Interviewer: The target is a group II intron maturase-specific domain-containing protein from Actinomycetes.

Target sequence: MARDITHIDEGLDFLGWRIQRHRKRGTRQYHIYTYPSKKAVLAVQRKLKTIRRAVEPNQPLDDLLRRVNATTRGWCGYFRPGASSATFAYLNHYLWQTVWRWLRRKHRKATWKQLRHRYCGGGWWPAGEHRDLIDLEKIGTSRYRYRGANIPTPWPDKDEENRAA

Starting binder sequence: DEREEEIELFVDNVVEDPQLMLERLIDEMMDEPVEMMKRYDDPEEVEEFASEGRSRVRAAVARHLRRLRRRLLRELRAQ

This is the structural model for those sequences.
Amino acid sequence: MARDITHIDEGLDFLGWRIQRHRKRGTRQYHIYTYPSKKAVLAVQRKLKTIRRAVEPNQPLDDLLRRVNATTRGWCGYFRPGASSATFAYLNHYLWQTVWRWLRRKHRKATWKQLRHRYCGGGWWPAGEHRDLIDLEKIGTSRYRYRGANIPTPWPDKDEENRAA
Amino acid sequence: DEREEEIELFVDNVVEDPQLMLERLIDEMMDEPVEMMKRYDDPEEVEEFASEGRSRVRAAVARHLRRLRRRLLRELRAQ
Repeated sequence: MARDITHIDEGLDFLGWRIQRHRKRGTRQYHIYTYPSKKAVLAVQRKLKTIRRAVEPNQPLDDLLRRVNATTRGWCGYFRPGASSATFAYLNHYLWQTVWRWLRRKHRKATWKQLRHRYCGGGWWPAGEHRDLIDLEKIGTSRYRYRGANIPTPWPDKDEENRAA
Repeated sequence: DEREEEIELFVDNVVEDPQLMLERLIDEMMDEPVEMMKRYDDPEEVEEFASEGRSRVRAAVARHLRRLRRRLLRELRAQ
């Protein structure tokens, strides 16, 4: 039995995607655009917060990085097919804040400048002994070609693990 | 012409939706860290963090939305 579907002109969420449609003026032809929904973004932020709270301050930074990198790599892999790069840039900063707040808890008396020198080499991007914090802006999005009424699939394609070329 | 105007209106509208969503999320993102920093950090560092944080995120998001706009215009004009 078919379910009622909200008019896509108003936008709708499907499997973590926000789907936007516009009718071409004077025709019945539609243009479809997808990007990560607000609910999907808030959900990954909640996961990151849970990880930050679960990794104890006496653990090395690498333990935190391993978990946050895996979580965000999977999330961004799912959303690479869409128009997602601005959302990835936003999450990049949130991820940085997540790690910084954990480092602050680990070293309560250190200033942010001292933490920057110790963990970021004087730059801004944290690294542990074995791995760097993932940079979500470098993941890239899959090639997206708009084709009128075609609706992009929300599932990742085979080449999402490849770098955007 | 009418086709060019339709392409520009579509691209502008498509970029506007994620822009509005992300602007709201940027504002919400900064409230919680600022409140937590007040418990542990000097007020001067809290103010610096809040100002720098919003500015950095907005600039990064805007940069990517401009890139998206240019890409969409290029692809649709080529059709």

Designer: All structures and outcomes here are computed, with effects judged at the predicted interface rather than measured.

Interviewer: The starting binder is our template. What happens with F to V at position 49?

Designer: Binder F49 lies against the target's W96 and W100. The replacement brings a large predicted loss, and the binder has no reliable placement. Valine is probably too short to cover those tryptophans.

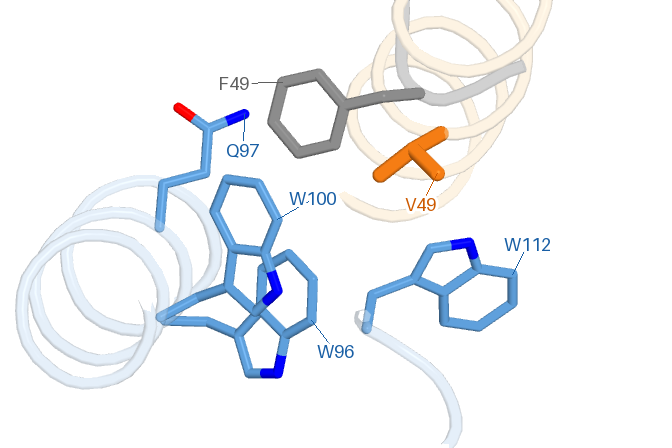
F to V at position 49, overlaid on the template's pose near target W96, W100 and W112, with the old side chain gray, the new one orange and target residues blue. Here and below, any dashes link polar atoms that lie close in one sampled model; only those that persist from model to model count as bonds in the text.

Interviewer: And E to Y at position 45?

Designer: E45, in the binder's second helix, only grazes target T111 and W112. Tyrosine is expected to reduce affinity sharply. The docking becomes uncertain, and such light contacts don't explain why.

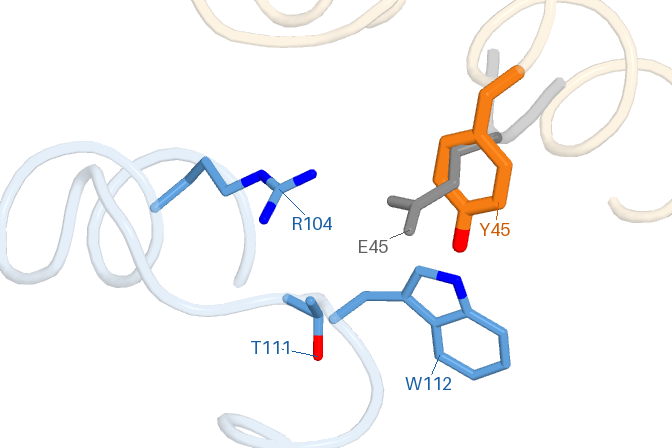
E to Y at position 45, overlaid on the template's pose beside target R104, T111 and W112.

Interviewer: What about D to Y at position 17 with E to M at position 48?

Designer: Binder D17 rests against target Y35, while E48 brushes target W112. The pair gives a large predicted loss, with no dependable pose. Removing two negative charges may be unhelpful against this arginine-rich target, but neither replacement can be singled out.

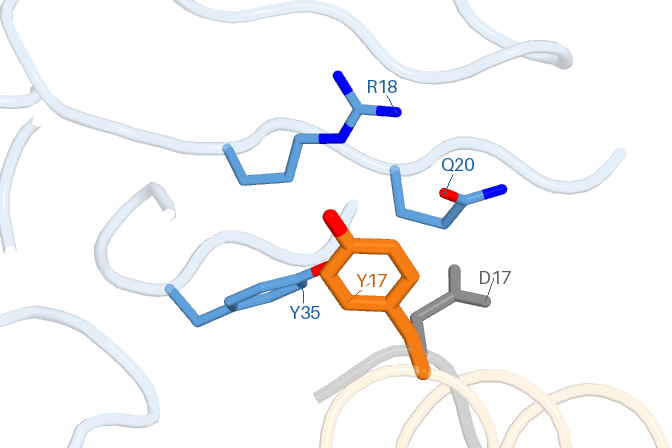
D to Y at position 17, overlaid on the template's pose with target R18, Q20 and Y35.

Interviewer: Suppose the step is just E to Q at position 48?

Designer: That alters the same faint contact with target W112, and the predicted loss is again large. No clear binding arrangement emerges. Glutamine keeps the size but drops the charge, so charge may matter, although E48 shows no salt bridge.

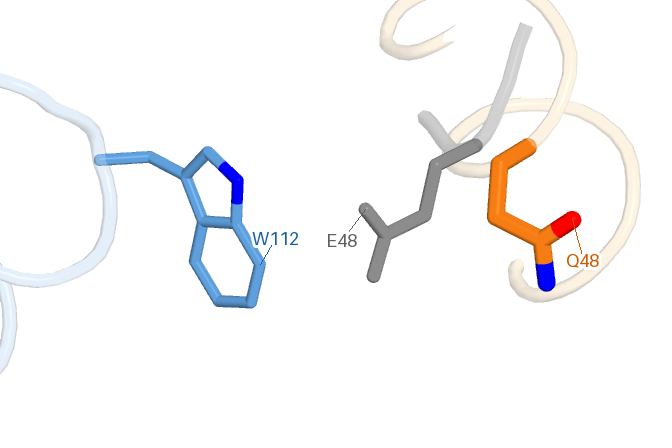
E to Q at position 48, overlaid on the template's pose next to target W112.

Interviewer: How about P to E at position 18 with E to D at position 48?

Designer: Binder P18 sits against target Y35, and E48 is at the edge of target W112. This step is expected to reduce affinity, though less severely, and the pose is unreliable. Keeping the charge at 48 doesn't protect this pair; the shorter side chain or the missing proline could be responsible.

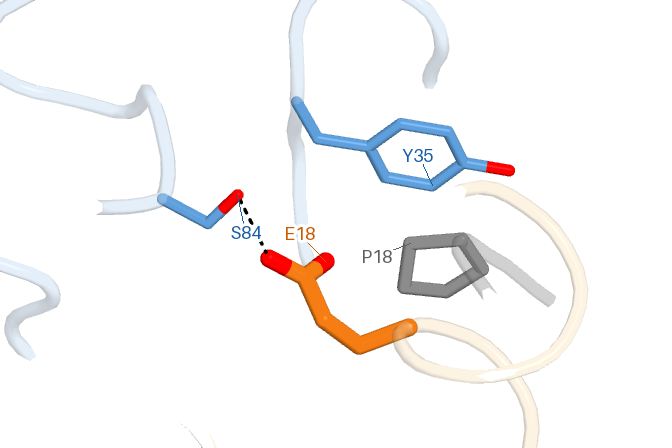
P to E at position 18, with target Y35 and S84.

Interviewer: Next is L to A at position 22 with Q to Y at position 79.

Designer: Binder L22 nestles among target A86, T87 and Y90; the terminal Q79 has no steady partner. A large predicted loss follows, without a trustworthy pose. Shrinking the leucine plausibly leaves a hydrophobic gap, though the tyrosine may contribute.

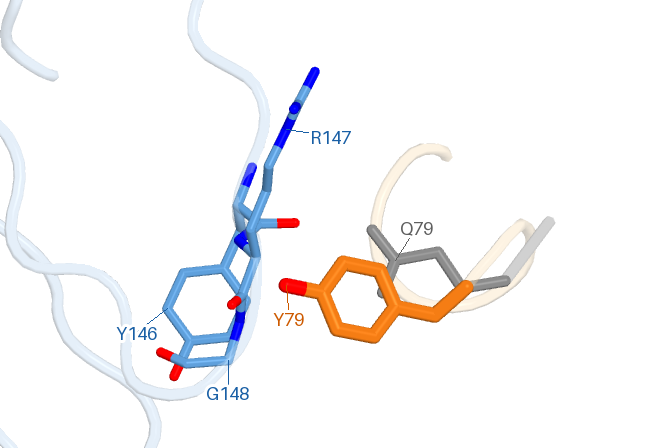
Q to Y at position 79, overlaid on the template's pose with target Y146, R147 and G148.

Interviewer: What does Y to W at position 40 do?

Designer: Y40, ending the binder's first helix, just reaches target R108. Tryptophan is expected to reduce affinity greatly, leaving the placement unresolved. Its bulk or lack of a hydroxyl might matter, but the contacts don't say.

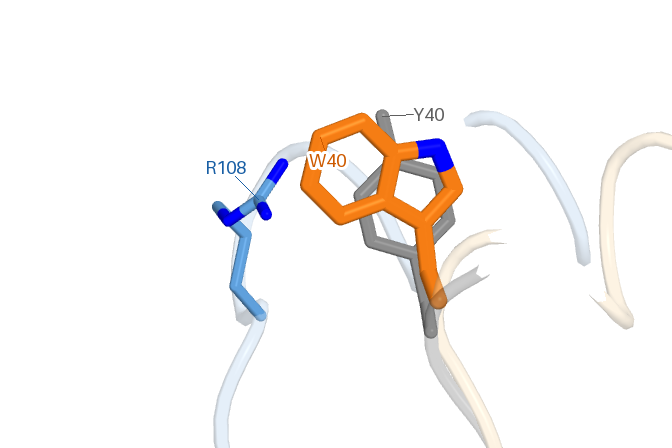
Y to W at position 40, overlaid on the template's pose beside target R108.

Interviewer: And N to L at position 13 with L to P at position 22?

Designer: Binder N13 skims target Q20, and L22 meets target A86, T87 and Y90. The predicted loss is large, with no settled pose. Proline, like alanine, gives up leucine's reach, and it can also kink a helix. Still, neither step isolates position 22.

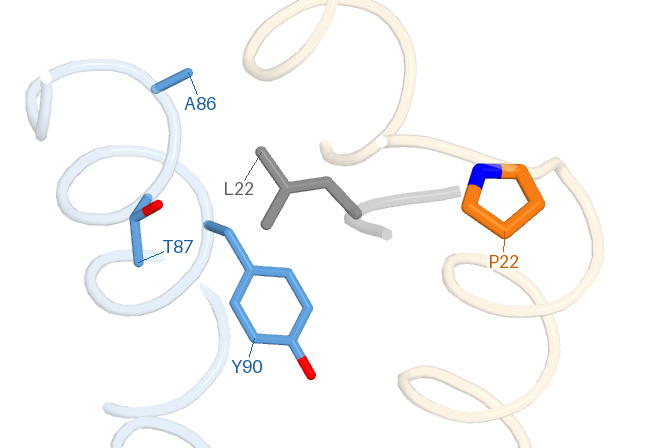
L to P at position 22, overlaid on the template's pose with target A86, T87 and Y90.

Interviewer: What about P to I at position 18 alone?

Designer: This replaces the ring against target Y35, for a large predicted loss and an uncertain docking. Neither variant lacking this proline fares well, suggesting that its compact shape or backbone constraint suits the site.

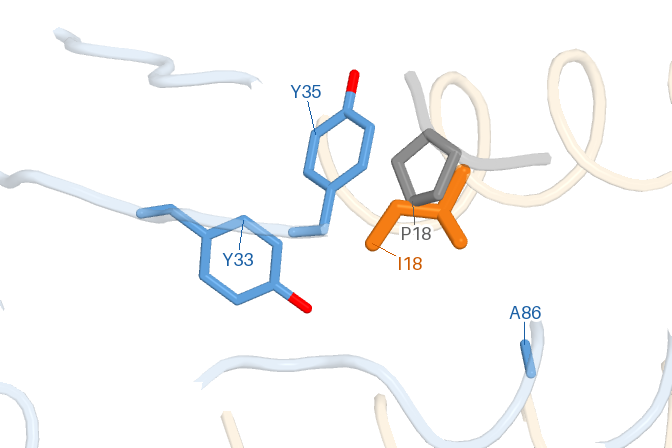
P to I at position 18, overlaid on the template's pose with target Y33, Y35 and A86.

Interviewer: Then R to I at position 63?

Designer: Binder R63 forms a salt bridge with target E137. Isoleucine is expected to reduce affinity steeply, and no convincing pose remains. It cannot pair with a carboxylate, which is the likely cost.

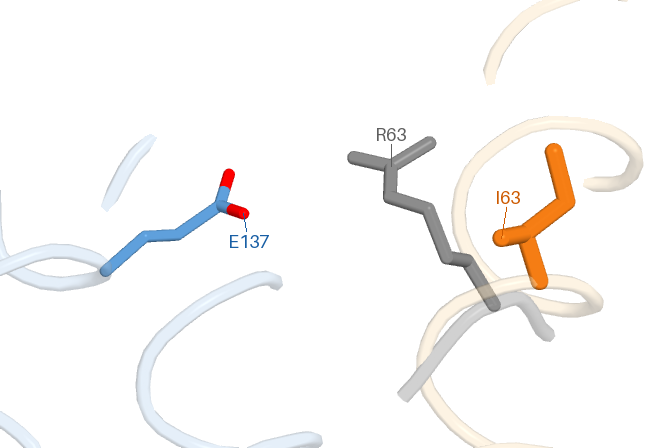
R to I at position 63, overlaid on the template's pose near target E137.

Interviewer: What happens with P to F at position 33?

Designer: P33, within the binder's first helix, touches target Q97. Here there is a large predicted gain, and this becomes the template. F33 reaches target W96 and W100 as well as Q97. The broad ring probably covers that aromatic patch better, and removing proline may steady the helix.

Nearby, binder E32 trades its salt bridge with target R101 for a backbone hydrogen bond, and M36 meets target R104. Binder V14 loses target Y33, and M37 loses target W100.

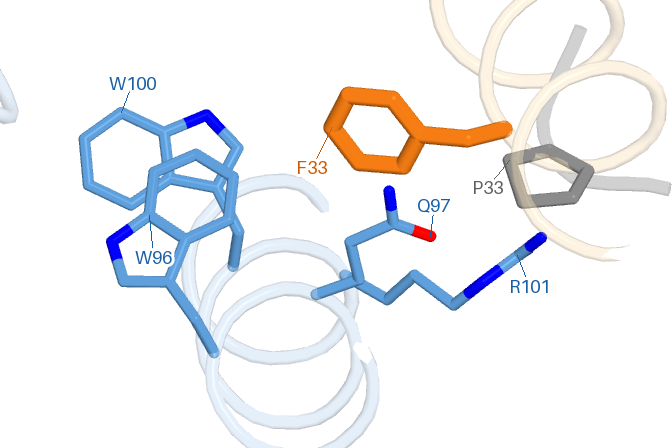
P to F at position 33, with target W96, Q97, W100 and R101.

Interviewer: From there, what about E to A at position 75 with Q to F at position 79?

Designer: In this template, binder E75 has a salt bridge with target R143, and Q79 hydrogen-bonds to target H31. Predicted affinity is essentially unchanged, so the template stays. A75 grazes target Y33, while F79 lies against target K24, Q29 and H31, with a backbone hydrogen bond to K24. The pose shifts, bringing binder F49 and R56 against target W155. New packing may simply offset the lost polar contacts.

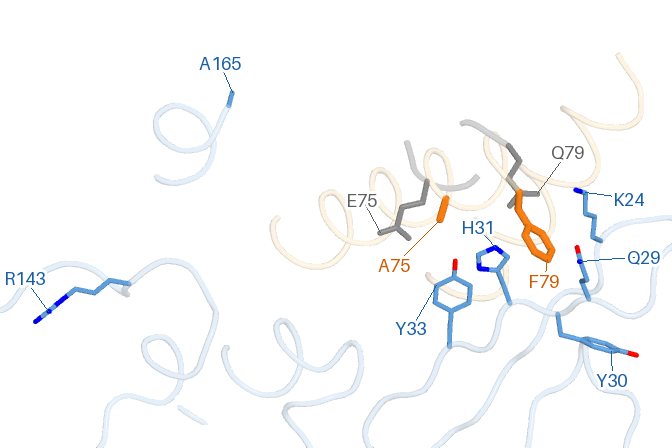
Q to F at position 79 and E to A at position 75, with target K24, Q29, H31, Y33 and R143.

Interviewer: And H to Q at position 64 with R to W at position 74?

Designer: Binder H64 contacts target S85 and A86, hydrogen-bonding to S85 and E137; R74 has no lasting contact. The result is a predicted loss. Q64 keeps S85 and A86 but misses E137, and W74 finds no partner, although binder E32 regains its salt bridge. The missing bond or an exposed tryptophan could be the cost.

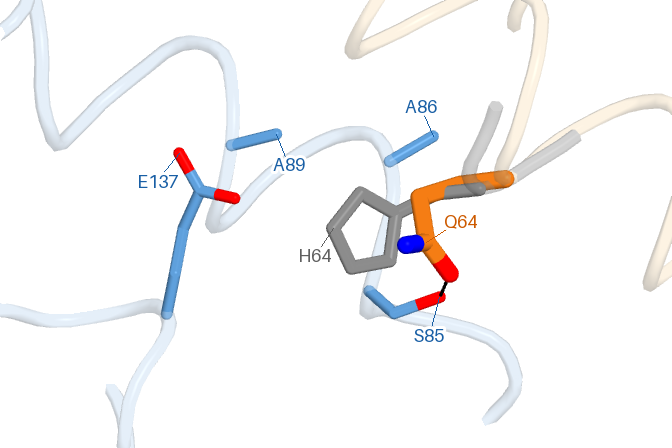
H to Q at position 64, with target S85, A86, A89 and E137.

Interviewer: How does M to Q at position 21 fare?

Designer: Binder M21 lies along target K38. Glutamine is expected to reduce affinity. It still touches K38, but a polar amide probably suits the lysine's hydrocarbon stem less well. Binder F33 also loses target W100, despite new contacts around target P154 and W155.

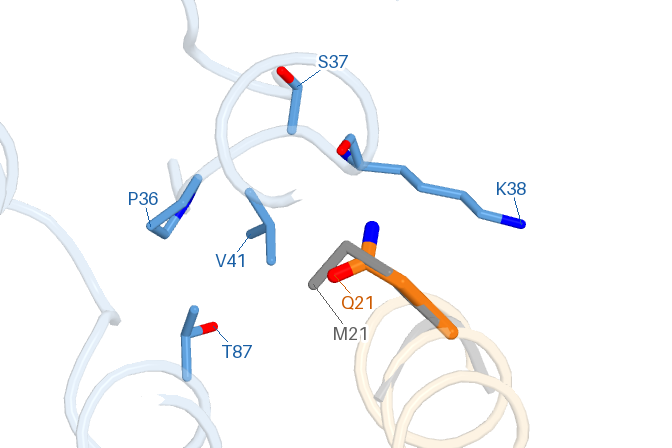
M to Q at position 21, with target P36, S37, K38, V41 and T87.

Interviewer: What about M to D at position 36 with A to E at position 60?

Designer: Binder M36 leans on target R101 and R104, and A60 lightly touches target A89. Together they are expected to enhance affinity, and both join F33 in the template. D36 forms a salt bridge with target R101, as does binder E32 once more. E60 contacts and hydrogen-bonds to target H93.

These polar pairings may outweigh E60's closeness to the like-charged target E137 and the loss of binder H64's bond to it. Binder V61 also leaves target Y90. Neither replacement can take the credit alone.

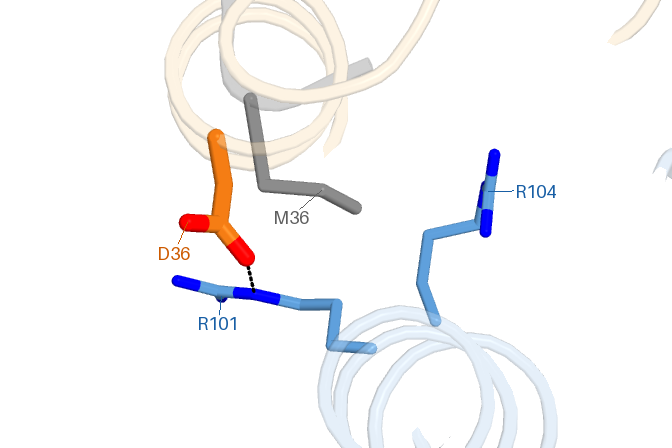
M to D at position 36, with target R101 and R104.

Interviewer: And H to R at position 64?

Designer: Binder H64 now touches target S85 and A86, with a hydrogen bond to S85. The prediction is no appreciable change, so the template stays. R64 keeps those contacts and adds a salt bridge with target E137. Perhaps the cost of ordering a flexible arginine cancels the benefit.

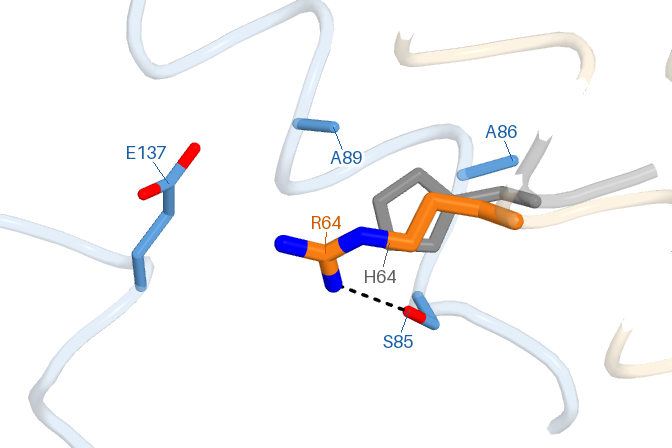
H to R at position 64, with target S85, A86, A89 and E137.

Interviewer: Which design is best overall?

Designer: The one carrying P to F at position 33, M to D at position 36 and A to E at position 60. It shows a large predicted gain over the start, with a confidently modelled interface.

Its sequence: DEREEEIELFVDNVVEDPQLMLERLIDEMMDEFVEDMKRYDDPEEVEEFASEGRSRVRAEVARHLRRLRRRLLRELRAQ

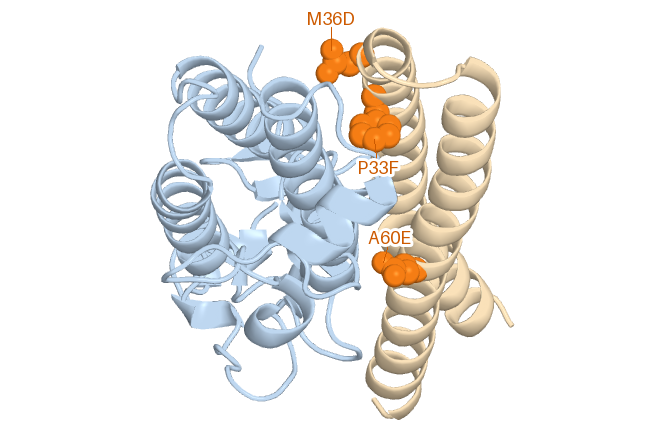
The whole final complex, with the target pale blue, the binder pale orange and side chains that differ from the start as orange spheres.

Interviewer: What does this target want from a binder?

Designer: The predictions favor aromatic rings at binder positions 33 and 49, covering the patch around target W96, W100 and W112. They favor hydrophobic side chains along the first helix: M21 against target K38, and L22, L25, I26 and M29 around target Y90. Binder P18 suits target Y35.

Around that core, the favored design sets binder E32 and D36 against target R101, D41 against target R104, and E60 against target H93. Position 64 accepts histidine or arginine beside target S85.

The predictions argue against shrinking F49 or L22, making M21 polar, or replacing P18. In the starting binder, they also disfavor removing the charges of E45, E48 or R63 and enlarging Y40, so a light contact is no guarantee that a position is free to change.